# Substitutions in a minibinder for a Methanocella ferredoxin domain

The target is a 2(4Fe-4S) ferredoxin-domain protein from Methanocella.

Target sequence: MADKLLHGNRKVVSVSLRIKSRPVVLTTETAEQAVREASFISLADQCVCRAERKCENYSPGFGCLYLGEGARGIVAKGNAREITVEEGLDVVRQARELGLVHMILWTSRELRALGGDADHALELCSCCPCCCINRRTGDGMQAYIDGMTGLAIARADDGCTSCGDCERACYFKAVYITEDGPSIYADRCKGCGLCEIACRQGVLKVYPLEQVPVYDDGWEQIPSQEFIDQILRTIR

Starting binder: MYEEFKKLSKEEIIAEMERVYRQMDEEGDNGNEAFLLYHVIPALKNPPNISKDDYDFYIFIFSFIYAAQ

Folding the sequences together gives this model.
């Protein structure tokens, strides 16, 4: 099972439609859509990972949202507070400005323990590179990160000034500056959009996977809209 | 359970994670199943570079999942 997710070409998209099993990396636009479409929006009291690791870079009280009707119980149990759509959009936008990665997490047991209904709620994480369990140092962790679902891919136009901001912003080690401008390793890119934001020259843009040529790696590619639709059905 | 799990040997905690993973599989709880199967268990079984701090953090996260039963 695990070997097939890393087999062949570097861009691996699981043929399983069990999207609840691994994080889905969102663009900021898709994260904002999830917040706007959610029937209920709440902010976790603390990010468990940052709080436990005593994060020095990002506030533990920032960035974890529970979305959908199933999140009402999390608030009722005292583990989160209801917020407005505008407050939720501010969280997503601030996470983008801080260089955090938007991830939908399929942590059904955790959601239930917090008082939620995991069939009608999702966690939208603002994932930091230093403390988040979904992003860790070490070679064994890289295989898990590489197997995450991305819904978009970065592409580079002409006009690079070789400033390196995109490389520094790239959480997944997928974007590198070369003599010919930015190079994107498609097998690592998750389409989070941080490089697009970092590039003041407008050279880097992210595109939904449906708009780029399918890489031949022996795996069926699931359309990004299908993942988005599943997310929206869960949180509406 | 975090403090109790920290007392177990690595072999013992992996065995408990595998027991919980199989229970999740029987219950159809696929999100946490994949997390244990593809992330936590492999990270503990590949020992040469795991620090004590990272090891304890994995145990903490597992105890959080365990308490959610």
């Amino acid at each position: 099972m695990a070997d097939k997710l890393l087999h062949g070409n570097r861009k691996v998209v699981s043929v399983s439609l069990r999207i609840k099993s691994r994080p889905v990396v969102l663009t900021t636009e898709t994260a904002e859509q999830a917040v706007r479409e959610a029937s209920f929006i709440s902010l976790a009291d603390q990010c468990v990972c940052r709080a436990e690791r005593k994060c020095e870079n990002y506030s533990p009280g920032f960035g974890c949202l529970y979305l959908g009707e199933g999140a009402r119980g999390i608030v009722a149990k005292g583990n989160a507070r209801e917020i407005t759509v505008e407050e939720g959009l501010d969280v997503v936008r601030q996470a983008r400005e801080l260089g955090l990665v938007h991830m939908i997490l399929w942590t059904s047991r955790e959601l239930r323990a917090l008082g939620g209904d995991a069939d009608h709620a999702l966690e939208l994480c603002s994932c930091c590179p230093c403390c988040c369990i979904n992003r860790r140092t070490g070679d064994g962790m890289q295989a898990y990160i590489d197997g995450m679902t991305g819904l978009a891919i970065a592409r580079a136009d002409d006009g690079c000034t070789s400033c390196g901001d995109c490389e520094r912003a790239c959480y997944f080690k997928a974007v590198y500056i070369t003599e010919d401008g930015p190079s994107i390793y498609a097998d690592r890119c998750k389409g989070c959009g941080l490089c697009e934001i970092a590039c003041r020259q407008g050279v880097l843009k992210v595109y939904p996977l449906e708009q780029v040529p399918v890489y031949d790696d022996g795996w069926e590619q699931i359309p990004s809209q299908e993942f988005i639709d599943q997310i929206l059905r869960t949180i509406r | 359970m975090y403090e109790e799990f920290k007392k177990l040997s690595k072999e013992e905690i992996i065995a408990e994670m595998e027991r919980v993973y199989r229970q999740m599989d029987e219950e159809g709880d696929n999100g946490n199943e994949a997390f244990l199967l593809y992330h936590v268990i492999p990270a503990l079984k590949n020992p040469p570079n795991i620090s004590k701090d990272d090891y304890d953090f994995y145990i903490f996260i597992f105890s959080f999942i365990y308490a959610a039963q």

All structures here are predicted, and every binding outcome is computed from them rather than measured.

## Binder contacts near target Ser21, Arg22 and Cys49

As a result of p.Gln23Asn, p.Ala34Val and p.Ile61Val in trial 1, predicted affinity decreases from that of the starting design. Originally, binder Ala34 rests on target Ser21, while binder Gln23 and Ile61 only graze target Arg109 and Cys49, respectively. The variant cannot be placed reliably, so its contacts offer no explanation.

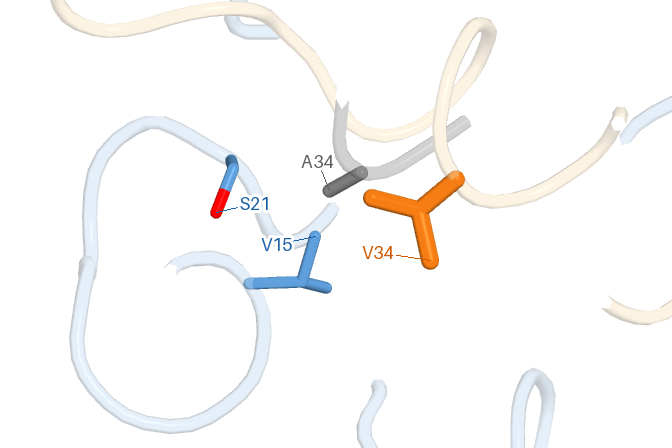
The p.Ala34Val site beside target Val15 and Ser21, with the old side chain gray, the new one orange and target residues blue. The close-ups each come from a single predicted structure, whose polar contacts are dashed; the description keeps to bonds found in a majority of the models.

Under p.Asn30Ser and p.Phe60Leu in trial 2, predicted affinity for the target goes down. Binder Asn30, in a loop, starts out brushing target Ser21, and binder Phe60, in helix 4, lies against target Val48 and Glu52. Leucine may cover that surface less well than a ring, but the new pose is too uncertain to tell.

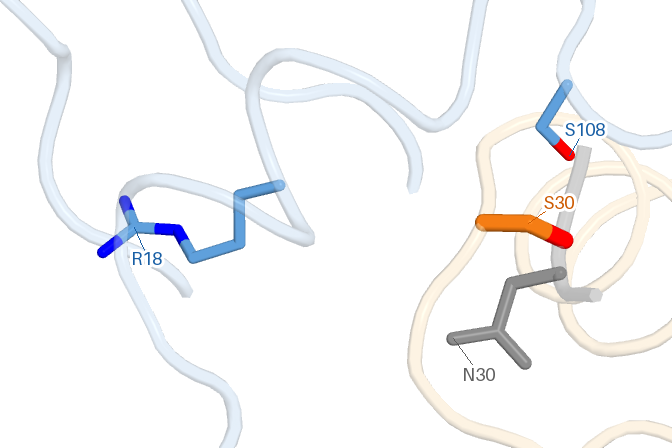
The p.Asn30Ser site with target Arg18 and Ser108.

In trial 3, p.Tyr38Phe and p.Phe57Met weaken predicted binding. Binder Tyr38 originally meets target Arg22, and binder Phe57 sits among target Cys49, Glu52, Arg53, Ile133 and Arg136. Flexible methionine may fill that site poorly, though again no dependable pose emerges. The starting design remains the best so far.

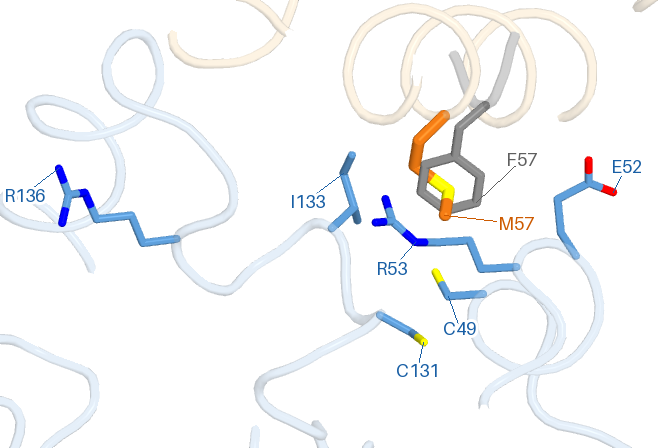
The p.Phe57Met site among target Cys49, Glu52, Arg53, Cys131, Ile133 and Arg136.

## The surface around target Glu110, Ile133 and Tyr144

As a result of p.Val40Ile and p.Phe64Arg in trial 4, predicted affinity increases. In binder helix 3, Ile40 reaches target Ile133, where valine makes no lasting contact. In helix 4, binder Arg64 keeps the phenylalanine's contact with target Val48 and forms a salt bridge with target Glu110. Arginine plausibly suits this spot because it combines a hydrocarbon stem with a positive tip. Although binder Asn32 loses its hydrogen bonds to target Ser108 and Glu110, both substitutions carry forward into the best design so far.

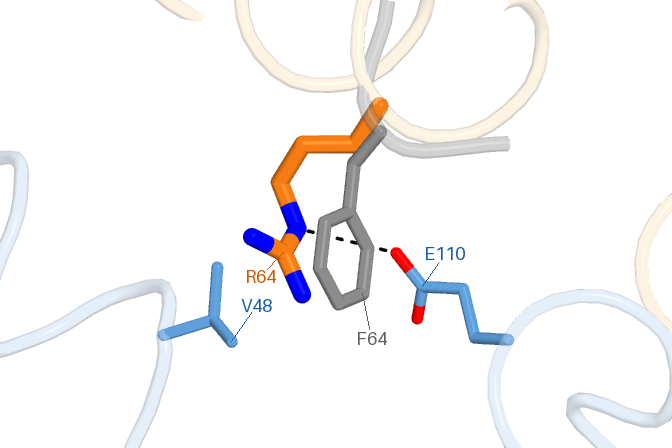
The p.Phe64Arg site with target Val48 and Glu110.

Under p.Asn30Asp and p.His39Pro in trial 5, predicted affinity holds about steady. Binder Asp30 gains a salt bridge with target Arg10. Binder Pro39 still touches target Met141 and Tyr144 but cannot donate the histidine's hydrogen bond to the backbone of target Ile133. The binder also shifts, so gains and losses may cancel. Neither substitution is kept.

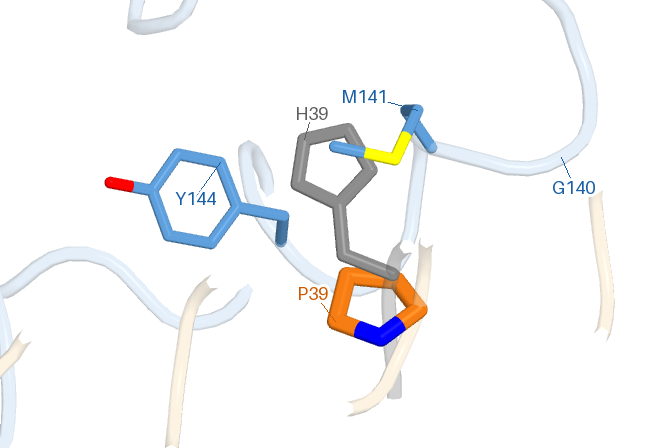
The p.His39Pro site near target Gly140, Met141 and Tyr144, with the old binder laid onto the new pose.

In trial 6, p.Phe35Leu and p.Asp54Glu have little effect on predicted binding and are not kept. Binder Leu35 stays on target Tyr144 while trading target Thr107 for Ile133. Binder Glu54 preserves the aspartate's salt bridge with target Arg136 but loses the one with target Arg53, which suggests that the latter is dispensable.

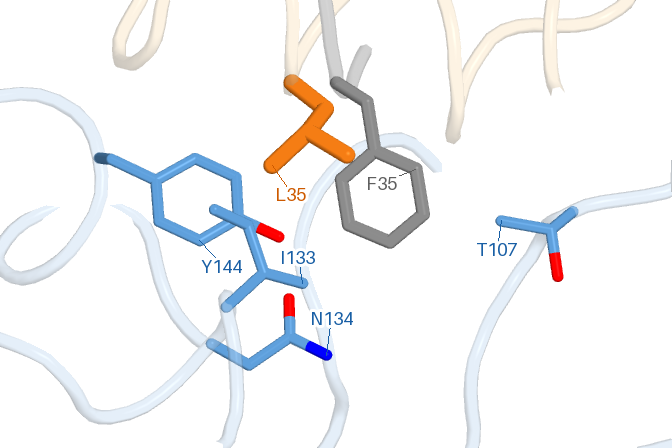
The p.Phe35Leu site with target Thr107, Ile133, Asn134 and Tyr144.

As a result of p.Gly31Asp and p.Arg64Asn in trial 7, predicted affinity decreases. Binder Asp31 settles against target Trp106 and hydrogen-bonds to target Ser108, a closer engagement than glycine manages. However, the short, neutral binder Asn64 hardly reaches target Val48 or Glu110, and the salt bridge disappears. That loss may outweigh the new contacts, so the trial 4 design stands.

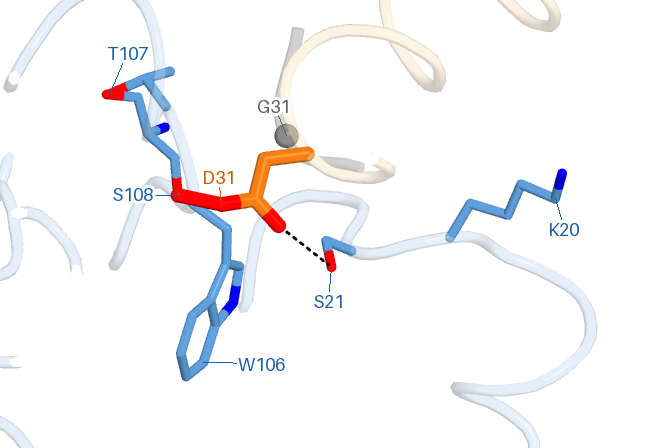
The p.Gly31Asp site with target Lys20, Ser21, Trp106, Thr107 and Ser108.

Under p.His39Pro and p.Gln69Pro in trial 8, predicted affinity holds roughly steady. Binder Pro39 retains only target Met141, and the binder's terminal Pro69 mostly loses the glutamine's contact with target Arg109. The pose shifts and binder Asn32 gains a backbone hydrogen bond with target Trp106, perhaps compensating. The pair is set aside.

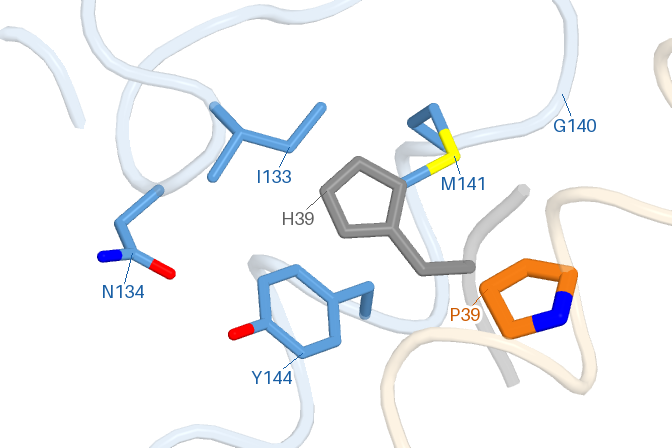
The p.His39Pro site with target Ile133, Asn134, Gly140, Met141 and Tyr144.

In trial 9, p.Ile61Leu and p.Arg64Gln greatly weaken predicted binding. In the best design so far, binder Ile61 lies on target Ile133 and binder Arg64 pairs with target Glu110. Glutamine removes the charge, as asparagine does, while leucine changes the shape of a nonpolar contact. With no trustworthy pose, the two effects cannot be separated, and both substitutions are dropped.

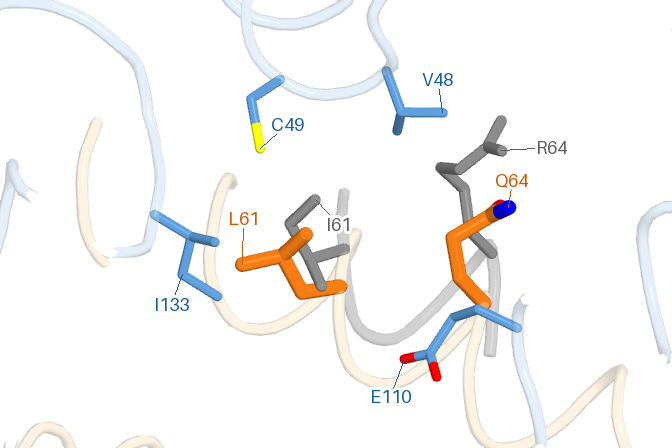
The p.Ile61Leu and p.Arg64Gln sites with target Val48, Cys49, Glu110 and Ile133.

## Binder helix 3 and the target loops

As a result of p.Phe5Leu and p.Phe35Asn in trial 10, predicted affinity increases. Binder position 5, in helix 1, has no consistent target contact with either residue. Binder Asn35 gives up the phenylalanine's contact with target Thr107, keeps target Tyr144 and hydrogen-bonds to the backbone of target Ser21. The binder shifts, bringing its Asn32 against target Pro23 and into a backbone hydrogen bond with target Trp106. A smaller, polar residue at 35 may suit this arrangement, although a similar move in trial 8 yields no predicted gain. Both substitutions join the best design so far.

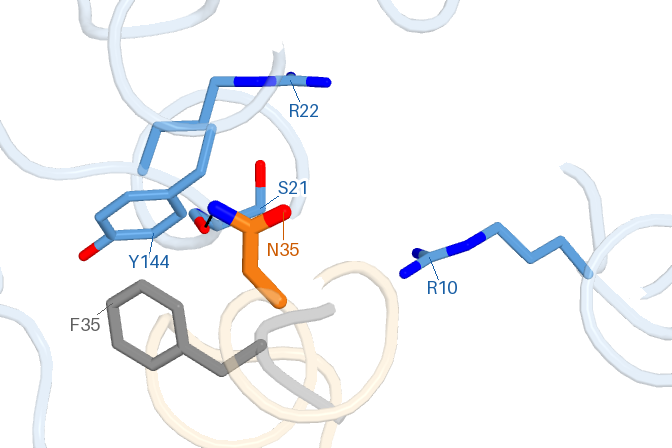
The p.Phe35Asn site with target Arg10, Ser21, Arg22 and Tyr144, with the old binder laid onto the new pose.

Under p.Glu18Ile, p.Glu27Arg and p.Glu33Gln in trial 11, predicted affinity goes down sharply. Binder position 18 makes no regular target contact either way. Binder Arg27 loses the glutamate's salt bridge with target Arg109 and carries a charge that could repel it. Binder Gln33 loses the glutamate's hydrogen bonds to the backbone of target Ser108, Arg109 and Glu110. These residues begin a target helix, where exposed backbone amides generally favor a negative partner. The pose moves, binder Asn32 leaves target Trp106, and the variant is discarded.

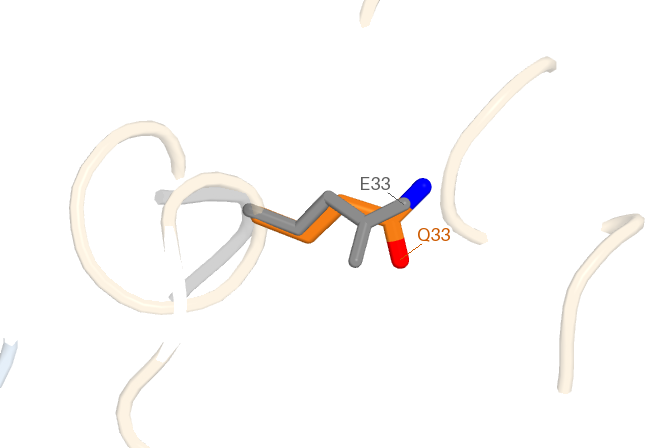
The p.Glu33Gln site, with the old binder laid onto the new pose and no target residue close enough to draw.

In trial 12, p.Asn32Gln and p.His39Val weaken predicted binding. The longer binder Gln32 reaches target Leu105, but its side chain now bonds to the backbone of target Trp106, replacing the link between the two backbones. Binder Val39 keeps target Met141 and Tyr144 but loses target Ala143. Binder Asn35 and Ala43 also slip off target Tyr144 and Gly140, suggesting a looser seat for helix 3. The trial 10 design stands.

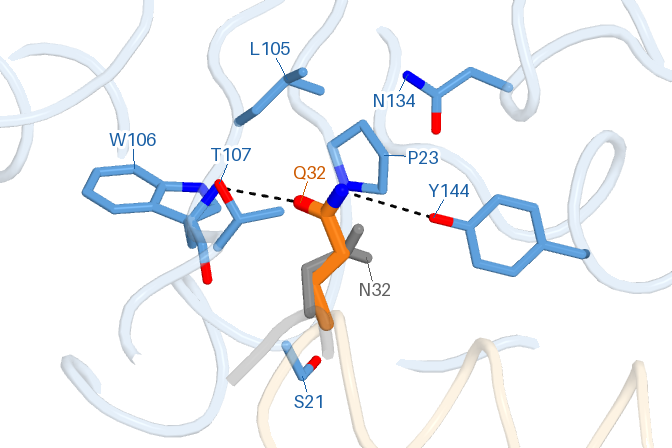
The p.Asn32Gln site with target Pro23, Leu105, Trp106, Asn134 and Tyr144.

As a result of p.Tyr38Glu, p.Ile40Leu and p.Ala68Leu in trial 13, predicted affinity increases. Binder Tyr38 by now only skims target Leu6, and glutamate finds no stable partner. Binder Leu40 lies on target Met141, as isoleucine does in this pose. At the end of helix 4, binder Leu68 extends the alanine's contact with target Arg109 to Glu110, and binder Phe57 gains target Cys131 and Arg136. The added packing may outweigh the loss of the bond from binder Asn35 to target Ser21 and of the salt bridge from binder Asp53 to target Arg53. No single substitution can be credited, and all three enter the best design so far.

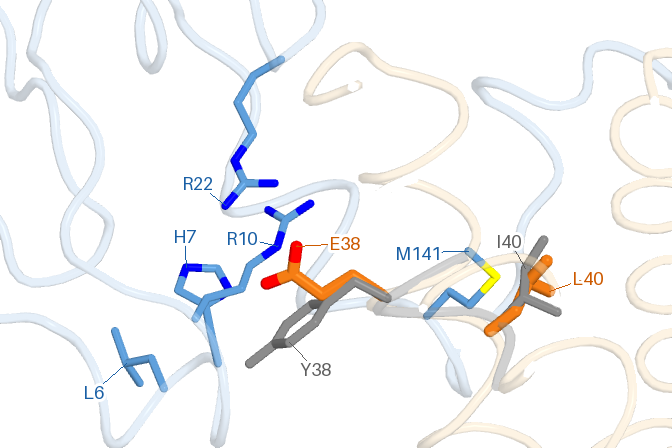
The p.Tyr38Glu and p.Ile40Leu sites with target Leu6, His7, Arg10, Arg22 and Met141.

Under p.Asn32Ser, p.Asn35Phe and p.Arg64Phe in trial 14, predicted affinity goes down steeply. Binder Ser32 bonds to target Ser108 and Glu110, abandoning the asparagine's bonds to target Trp106, Asn134 and Tyr144. Binder Phe35 trades target Arg22 for Ile133. Binder Phe64 touches target Glu110 but loses target Val48 and the arginine's salt bridge, which by this stage is with target Glu52. The pose shifts, and binder Glu33 loses its bond to the backbone of target Arg109. The new contacts apparently cannot replace the old, and the variant is dropped.

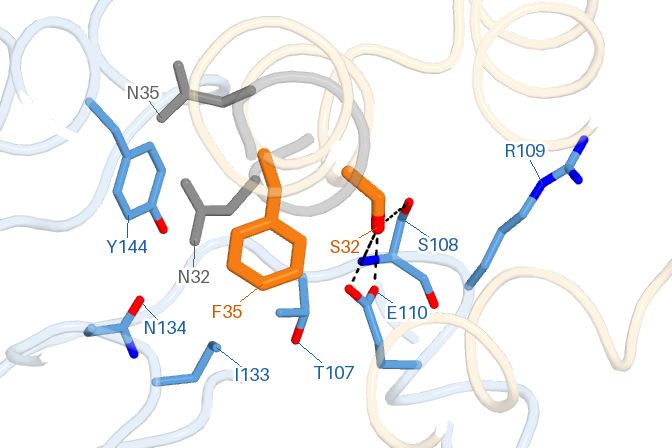
The p.Asn32Ser and p.Asn35Phe sites with target Ser108, Glu110, Ile133, Asn134 and Tyr144.

In trial 15, p.Asn35Phe and p.Asp54Ser weaken predicted binding. Binder Phe35 keeps target Arg22 and Tyr144 and adds target Pro23 and Gly147. Binder Ser54 replaces the salt bridge with target Arg136 by hydrogen bonds to that residue and target Asp139. Meanwhile, binder Phe57 and Phe60 lose target Cys131 and Cys49. Either the missing charge or the bulkier ring could be responsible, and neither substitution is kept.

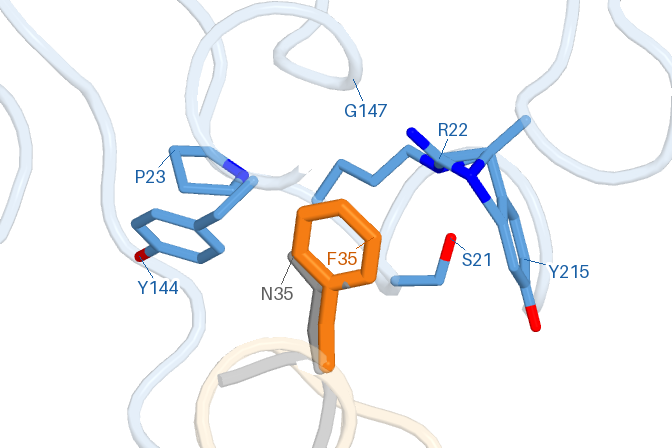
The p.Asn35Phe site with target Arg22, Pro23, Tyr144 and Gly147.

## The whole interface

The best design overall comes from trial 13. It has a confidently modelled interface and is predicted to bind far better than the start. Its net substitutions are p.Phe5Leu, p.Phe35Asn, p.Tyr38Glu, p.Val40Leu, p.Phe64Arg and p.Ala68Leu.

Final binder: MYEELKKLSKEEIIAEMERVYRQMDEEGDNGNEANLLEHLIPALKNPPNISKDDYDFYIFIFSRIYALQ

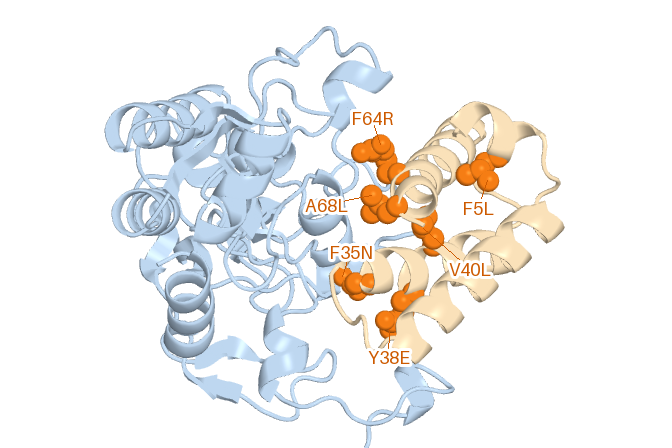
The final complex, with the target pale blue, the binder pale orange and side chains that differ from the start shown as orange spheres.

Because every trial combines substitutions, the preferences at single positions are inferences. The predictions favor a nonpolar core, with binder Phe57, Phe60 and Ile61 around target Ile133, and binder Tyr58 and Leu40 on target Met141. Binder Leu68 adds packing against target Arg109 and Glu110.

Around that core, they favor complementary charges. Binder Glu27 and Asp29 face target Arg109, with Asp29 also reaching target Arg112, and binder Glu33 caps the neighboring target backbone. An acidic residue at binder position 54 meets target Arg136. A long, positive side chain at binder position 64 lies on target Val48 and reaches target Glu52 or Glu110. In helix 3, the predictions favor asparagine at binder positions 32 and 35, near target Trp106 and Tyr144, while position 39 appears to tolerate proline.

The predictions argue against replacing binder Arg64 with a neutral residue, stripping the acids that face the target's Arg109 region, removing the rings at binder positions 57 and 60, or restoring phenylalanine at binder position 35. Extra local contacts are not enough when the same variant gives up these interactions.